The target is a lipocalin-like domain-containing protein from Dyadobacter.

Target sequence: MKKVFAFVLILVVSVQCKKDDFMSLTHIAPIVGEWRIIAYTDTDGKTTVPDTTVQGRSLLIEIRTDGVIVDGYGRLGCCPPSKYFFRDREFIPQPTAPIEPSICPFILCGSCPEVRIYMPVPDTLLVKNCWGGTSTYVREK

Starting nanobody, numbered sequentially along its chain: QVQLQESGGGLVQPGGSLRLSCAASGTISKLYVMGWYRQAPGKERELVASITLGDRTYYAESVEGRFTISRDNVKNTLYLQMNSLKPEDTAMYYCRDLITDSWGQGTQVTVSS

In silico complex, binder last:
Amino acid sequence: MKKVFAFVLILVVSVQCKKDDFMSLTHIAPIVGEWRIIAYTDTDGKTTVPDTTVQGRSLLIEIRTDGVIVDGYGRLGCCPPSKYFFRDREFIPQPTAPIEPSICPFILCGSCPEVRIYMPVPDTLLVKNCWGGTSTYVREK
Amino acid sequence: QVQLQESGGGLVQPGGSLRLSCAASGTISKLYVMGWYRQAPGKERELVASITLGDRTYYAESVEGRFTISRDNVKNTLYLQMNSLKPEDTAMYYCRDLITDSWGQGTQVTVSS
């Protein structure tokens, strides 16, 4: 009886230590910065390229050091995920700076449990979206 | 689906040069983000060079100054100019379209006296 409880406690502590790693943000340092979307590939493999002559910041996102991901105007997306992964290691945004007010009132969001981010080459992100499809970004500067 | 075919590999002496080509066909992402990788015997595949929109390039430290990546979007072809070749550059070389995650079959480069 007592030995079984001690064994279970040890296993819980080990799992919790690995879970605490997803609260750390040191592993996302490579993806911090400003990024420009250059392509979207849907679940059928069809690729759409945005108009690169668009002026302003509408094609930009920022990944902040606190893990918050905002558009080029500092706003959250309308239906952000519950968590992110970078190279299969999770992170959850930990806001330490202001976020501009969203312009998405009264929207009903579907489930978006996670978004996965890969950097297969320097300065290029592949972002696998919640409902399928992949957005491709290049570092702005 | 993008199909990629590498060519231009071969046997060359140290100090020599080769130019690799990667011809793209099928549904193409316009070669906006492309990379060259290599795999030596007994080693993992590694990134050698990449090129992104606006011709921003990256080179592995081991090849910087000796290799040049470029593309011709009219011919839908990616290039890798390899100069001052060393025995350590011996590997199978692959091109990759990062938007579609497509790989070629590879071309062998052998640098030996």

Every structure and effect on binding described here is calculated, not measured.

## Tyrosine at 56

What does tyrosine in place of the binder's Arg56, in CDR2, do?

Result: The variant comes out behind in the prediction. Arginine hydrogen-bonds to the backbone of target Arg139, a link that may help anchor this design. The tyrosine variant cannot be placed reliably, so the cause is uncertain.

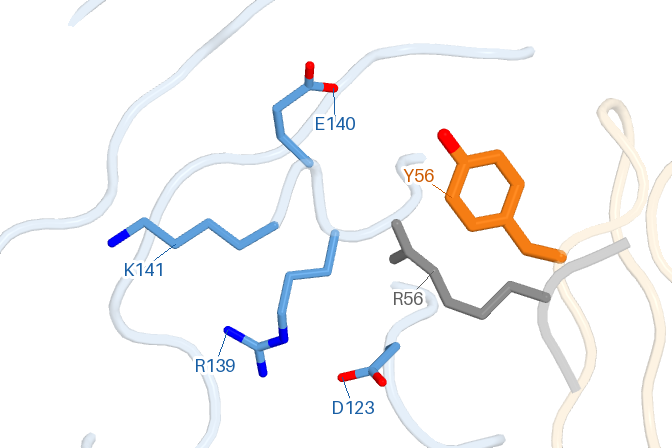
Tyrosine (new, orange) in place of Arg56 (old, gray), with target Asp123, Arg139, Glu140 and Lys141 in blue. Here and below, any dashes link polar atoms that lie close in one sampled model; the text goes by what most predictions agree on, which may be fewer bonds.

## Tryptophan at 52

How does tryptophan in place of Thr52, also in CDR2, fare?

Result: The calculation strongly disfavors it. Threonine only grazes target Thr124 and Val138, and tryptophan yields no dependable pose. Its double ring may need more room than exists here.

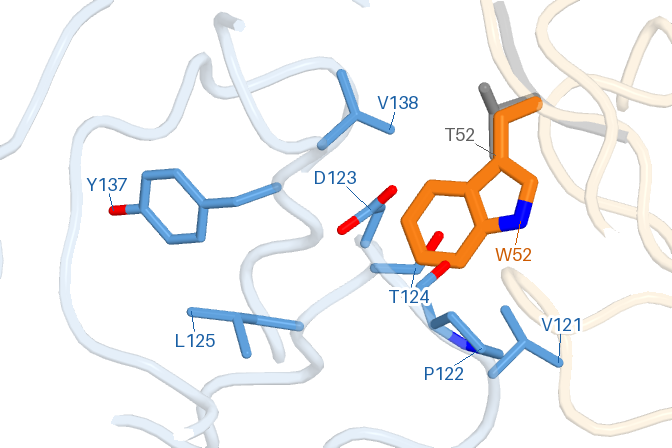
Tryptophan in place of Thr52, overlaid on the earlier pose, near target Thr124 and Val138.

## Isoleucine at 98

What follows from isoleucine in place of Leu98, in CDR3?

Result: This variant comes out ahead in the prediction and becomes the running best. Both isomers pack against the target's nonpolar loop residues Pro120 and Val121. The gains lie elsewhere: binder Ile28 meets target Thr47, and binder Ile99 meets target Ile38. Branching nearer the backbone may subtly reseat the binder.

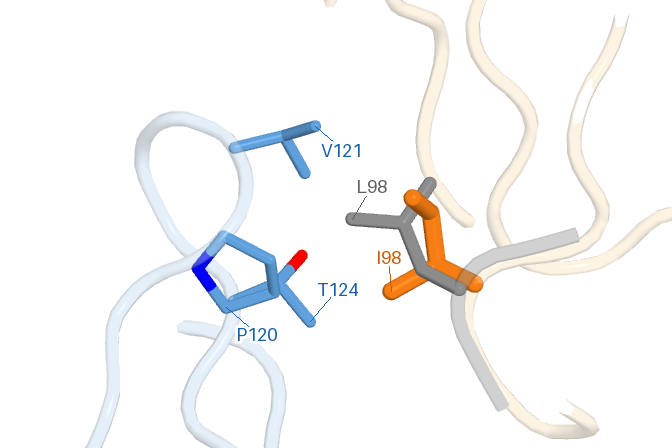
Isoleucine in place of Leu98, with target Pro120, Val121 and Thr124.

## Isoleucine at 58

How does the running best respond to isoleucine in place of Tyr58, in CDR2?

Result: The swap is predicted to be severely damaging. Tyrosine rests against target Pro122, and aromatic rings pair well with proline. Shorter, branched isoleucine may be unable to supply that contact, though its pose is too uncertain to tell.

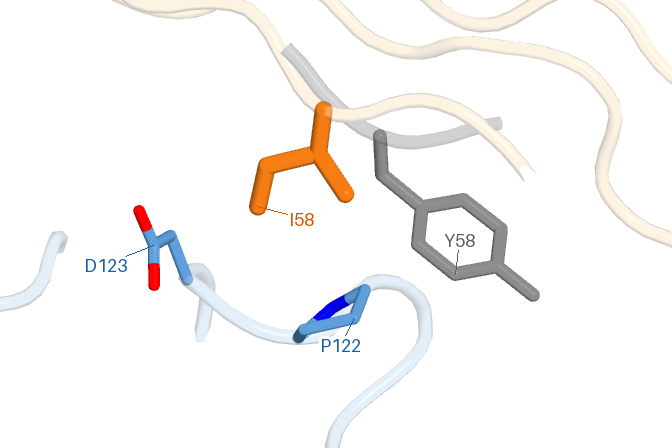
Isoleucine in place of Tyr58, with target Pro122 and Asp123.

## Valine at 98

What happens with valine in place of Ile98?

Result: It is predicted to be tolerated, about level with the running best, which keeps isoleucine. Valine is one carbon smaller but similarly branched, and still reaches target Pro120 and Val121.

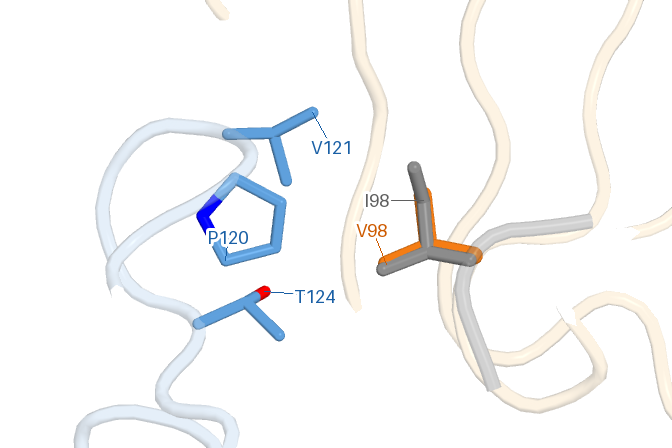
Valine in place of Ile98, with target Pro120 and Val121.

## Proline at 98

And with proline in place of Ile98?

Result: The variant falls far behind in the prediction. Proline keeps target Pro120 but loses Val121, while binder Ile99 loses target Ile38 and Ala39. Proline's backbone constraint probably distorts CDR3, disturbing its neighbor too.

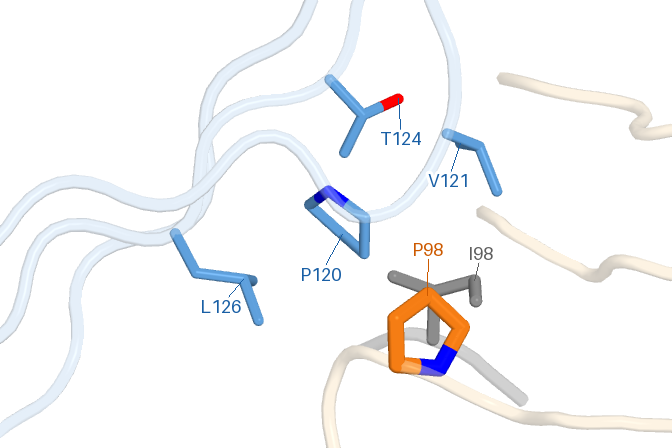
Proline in place of Ile98, with target Pro120, Val121 and Leu126.

## Glutamine at 56

What is the effect of glutamine in place of Arg56?

Result: The calculation disfavors it. In the running best, arginine packs against target Asp123 and Lys141, forms a salt bridge with Asp123 and hydrogen-bonds to the Arg139 backbone. Neutral glutamine only brushes Asp123 and Lys141. It removes a positive charge near target Arg139 and Lys141, but that apparently cannot repay the lost contacts.

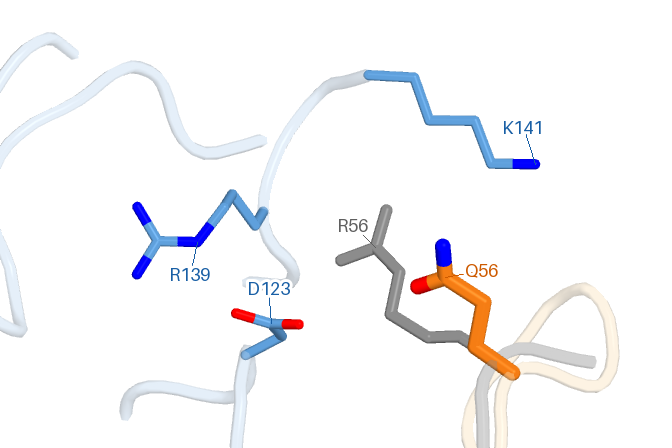
Glutamine in place of Arg56, with target Asp123, Arg139 and Lys141.

## Glutamate at 52

How does glutamate in place of Thr52 compare?

Result: Heavy damage to binding is predicted. Threonine lightly touches target Pro122 and Thr124, and glutamate is just as marginal against Thr124 and Val138. These contacts explain little, though a longer, charged group without a partner may be costly here.

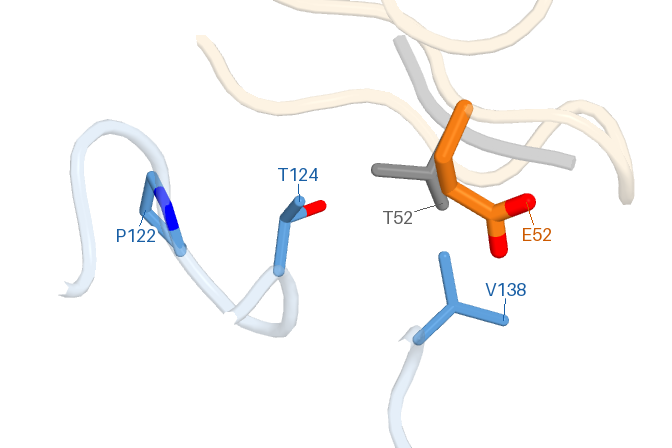
Glutamate in place of Thr52, with target Pro122, Thr124 and Val138.

## Histidine at 99

What does histidine in place of Ile99, in CDR3, change?

Result: The calculation finds little difference, so Ile99 stays. Isoleucine packs on target Ile38, Ala39 and Thr136. Histidine gives up Ile38, adds Tyr40, Thr134 and Ser135, and hydrogen-bonds to Thr41 and Thr136. Binder Leu53 gains target Val138, while binder Arg56 loses packing on target Asp123. The new bonds may merely offset these losses and the cost of shedding water.

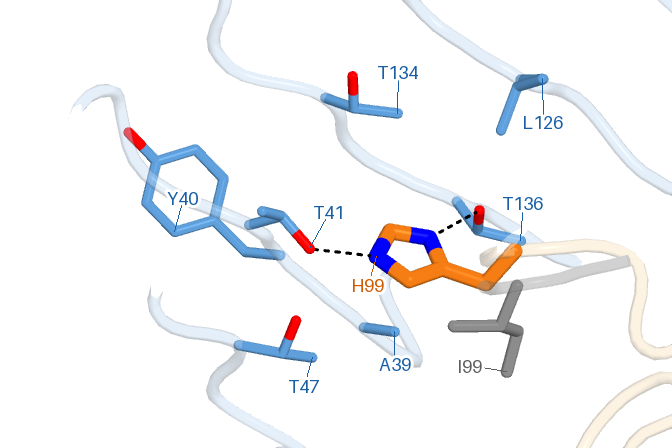
Histidine in place of Ile99, with target Ala39, Tyr40, Thr41, Thr134 and Thr136.

## Tyrosine at 99

What about tyrosine in place of Ile99?

Result: It is strongly disfavored by the calculation, with no trustworthy pose. The space beside target Ile38, Ala39 and Thr136 accommodates isoleucine or histidine, so tyrosine may simply be too long.

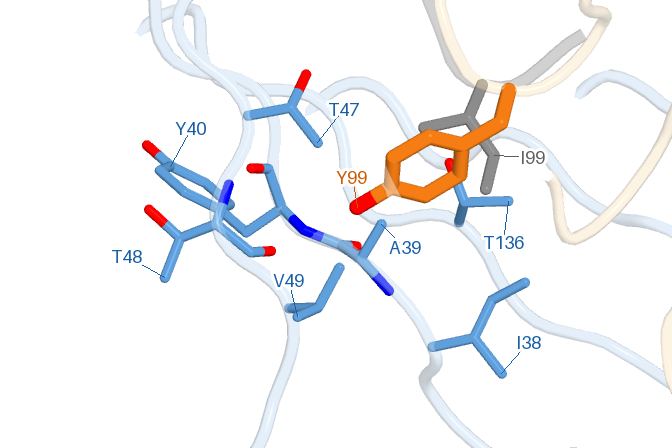
Tyrosine in place of Ile99, overlaid on the earlier pose, near target Ile38, Ala39 and Thr136.

## Leucine at 28

Where does leucine in place of Ile28, in CDR1, leave the design?

Result: Predicted binding is essentially unchanged, and the running best retains Ile28. Packing against target Thr47 fades to a light touch, suggesting that this contact contributes little.

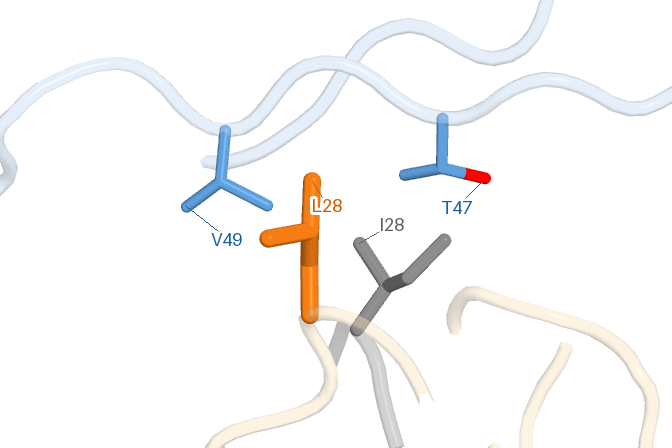
Leucine in place of Ile28, with target Thr47 and Val49.

## Arginine at 98

What comes of arginine in place of Ile98?

Result: The prediction puts it far behind and settles on no clear pose. A long, charged side chain is probably a poor partner for target Pro120 and Val121, where isoleucine makes nonpolar contact.

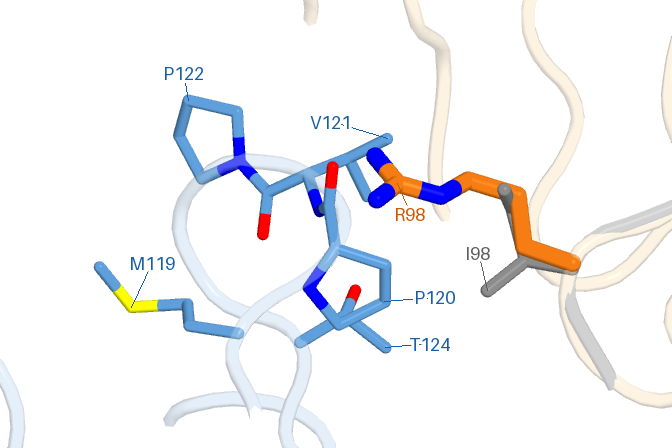
Arginine in place of Ile98, overlaid on the earlier pose, near target Pro120 and Val121.

## Valine at 32

How does valine in place of Tyr32, in CDR1, turn out?

Result: The swap is predicted to be advantageous and joins Ile98 in the running best. Tyrosine only skims target Ile38 and Val49, whereas valine packs on Ala39, Thr47 and Thr136 in a shifted pose. Binder Ser29 now meets target Lys46 and hydrogen-bonds to the Thr47 backbone, and binder Lys30 also packs on Thr47. Binder Ile28 loses Thr47, and binder Arg56 loses its packing and salt bridge with target Asp123. The smaller side chain seems to let CDR1 settle against the target's strands.

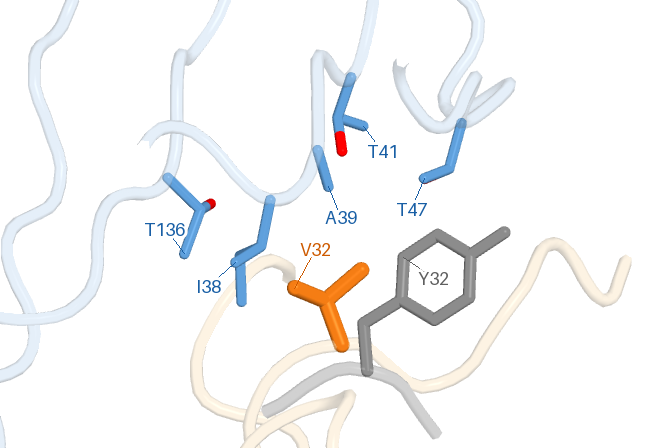
Valine in place of Tyr32, with the old binder overlaid on the new pose, near target Ala39, Thr47 and Thr136.

## Glutamate at 58

What does glutamate in place of Tyr58 bring?

Result: It comes out behind in the prediction. Glutamate still packs on target Pro122, but lacks a ring and brings negative charge near target Asp123, probably causing repulsion. Binder Thr52 also trades its hydrogen bond to target Thr124 for packing.

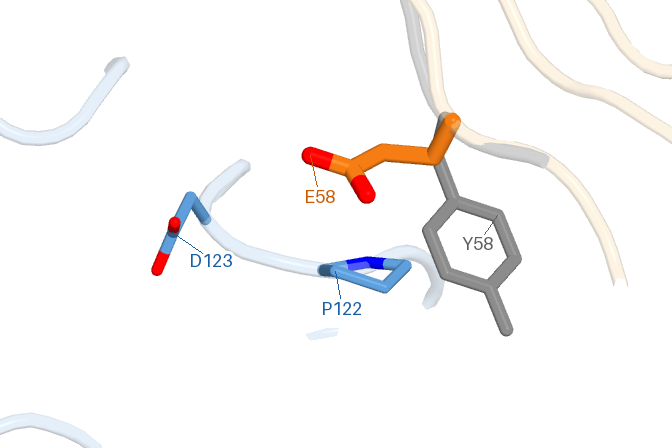
Glutamate in place of Tyr58, with target Pro122 and Asp123.

## Position 56 in the shifted pose

With Val32 and Ile98 present, what does tyrosine in place of Arg56 do?

Result: The calculation favors it, making this the running best. Both residues pack on target Val138, although tyrosine drops the hydrogen bond to the Arg139 backbone. Binder Thr52 gains target Ile38 and loses its hydrogen bond to target Thr124. The same swap was disfavored in the starting design. The shifted pose plausibly explains the reversal, since position 56 now lies against a nonpolar valine that suits a ring.

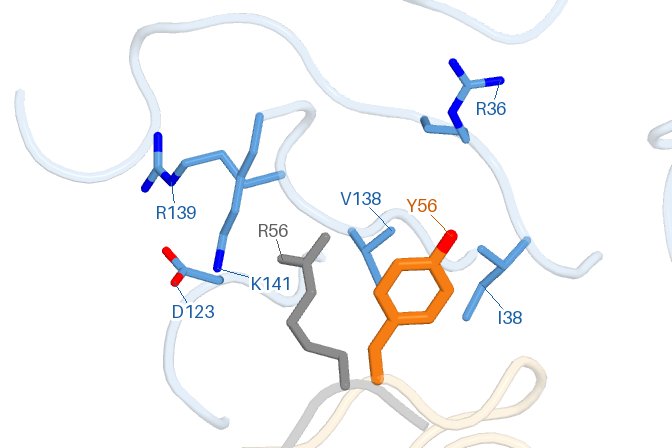
Tyrosine in place of Arg56, with target Ile38, Asp123, Val138 and Arg139.

## What this target wants

The best design overall carries Val32, Tyr56 and Ile98, has a confidently modelled interface, and comes out far ahead of the start in the prediction.

Final sequence: QVQLQESGGGLVQPGGSLRLSCAASGTISKLVVMGWYRQAPGKERELVASITLGDYTYYAESVEGRFTISRDNVKNTLYLQMNSLKPEDTAMYYCRDIITDSWGQGTQVTVSS

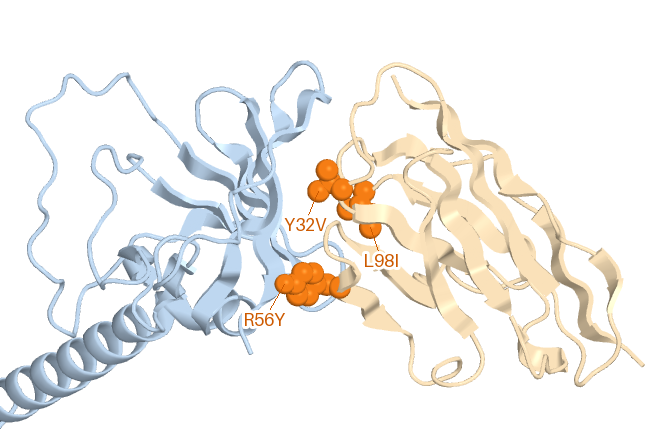
The final complex, with the target pale blue, the binder pale orange and the changed side chains as orange spheres.

The predictions favor largely nonpolar coverage of two target areas. At the loop from Pro120 to Pro122, they prefer isoleucine or valine at binder position 98 and tyrosine at 58. Binder Leu47 and Ser50 also contact target Val121, though neither was varied.

On the target's strands, they favor compact valine at binder position 32 against Ala39, Thr47 and Thr136, accompanied by the hydrogen bond from binder Ser29 to the Thr47 backbone. Position 52 does best with small threonine, finally against target Ile38. Isoleucine at 99 ends up against target Leu126, and histidine was tolerated there in the earlier pose. Position 56 depends on context: arginine is preferred before the shift, and tyrosine against target Val138 afterward.

The calculations argue against tryptophan or glutamate at 52, isoleucine or glutamate at 58, proline or arginine at 98, tyrosine at 99 and, in the earlier pose, glutamine at 56.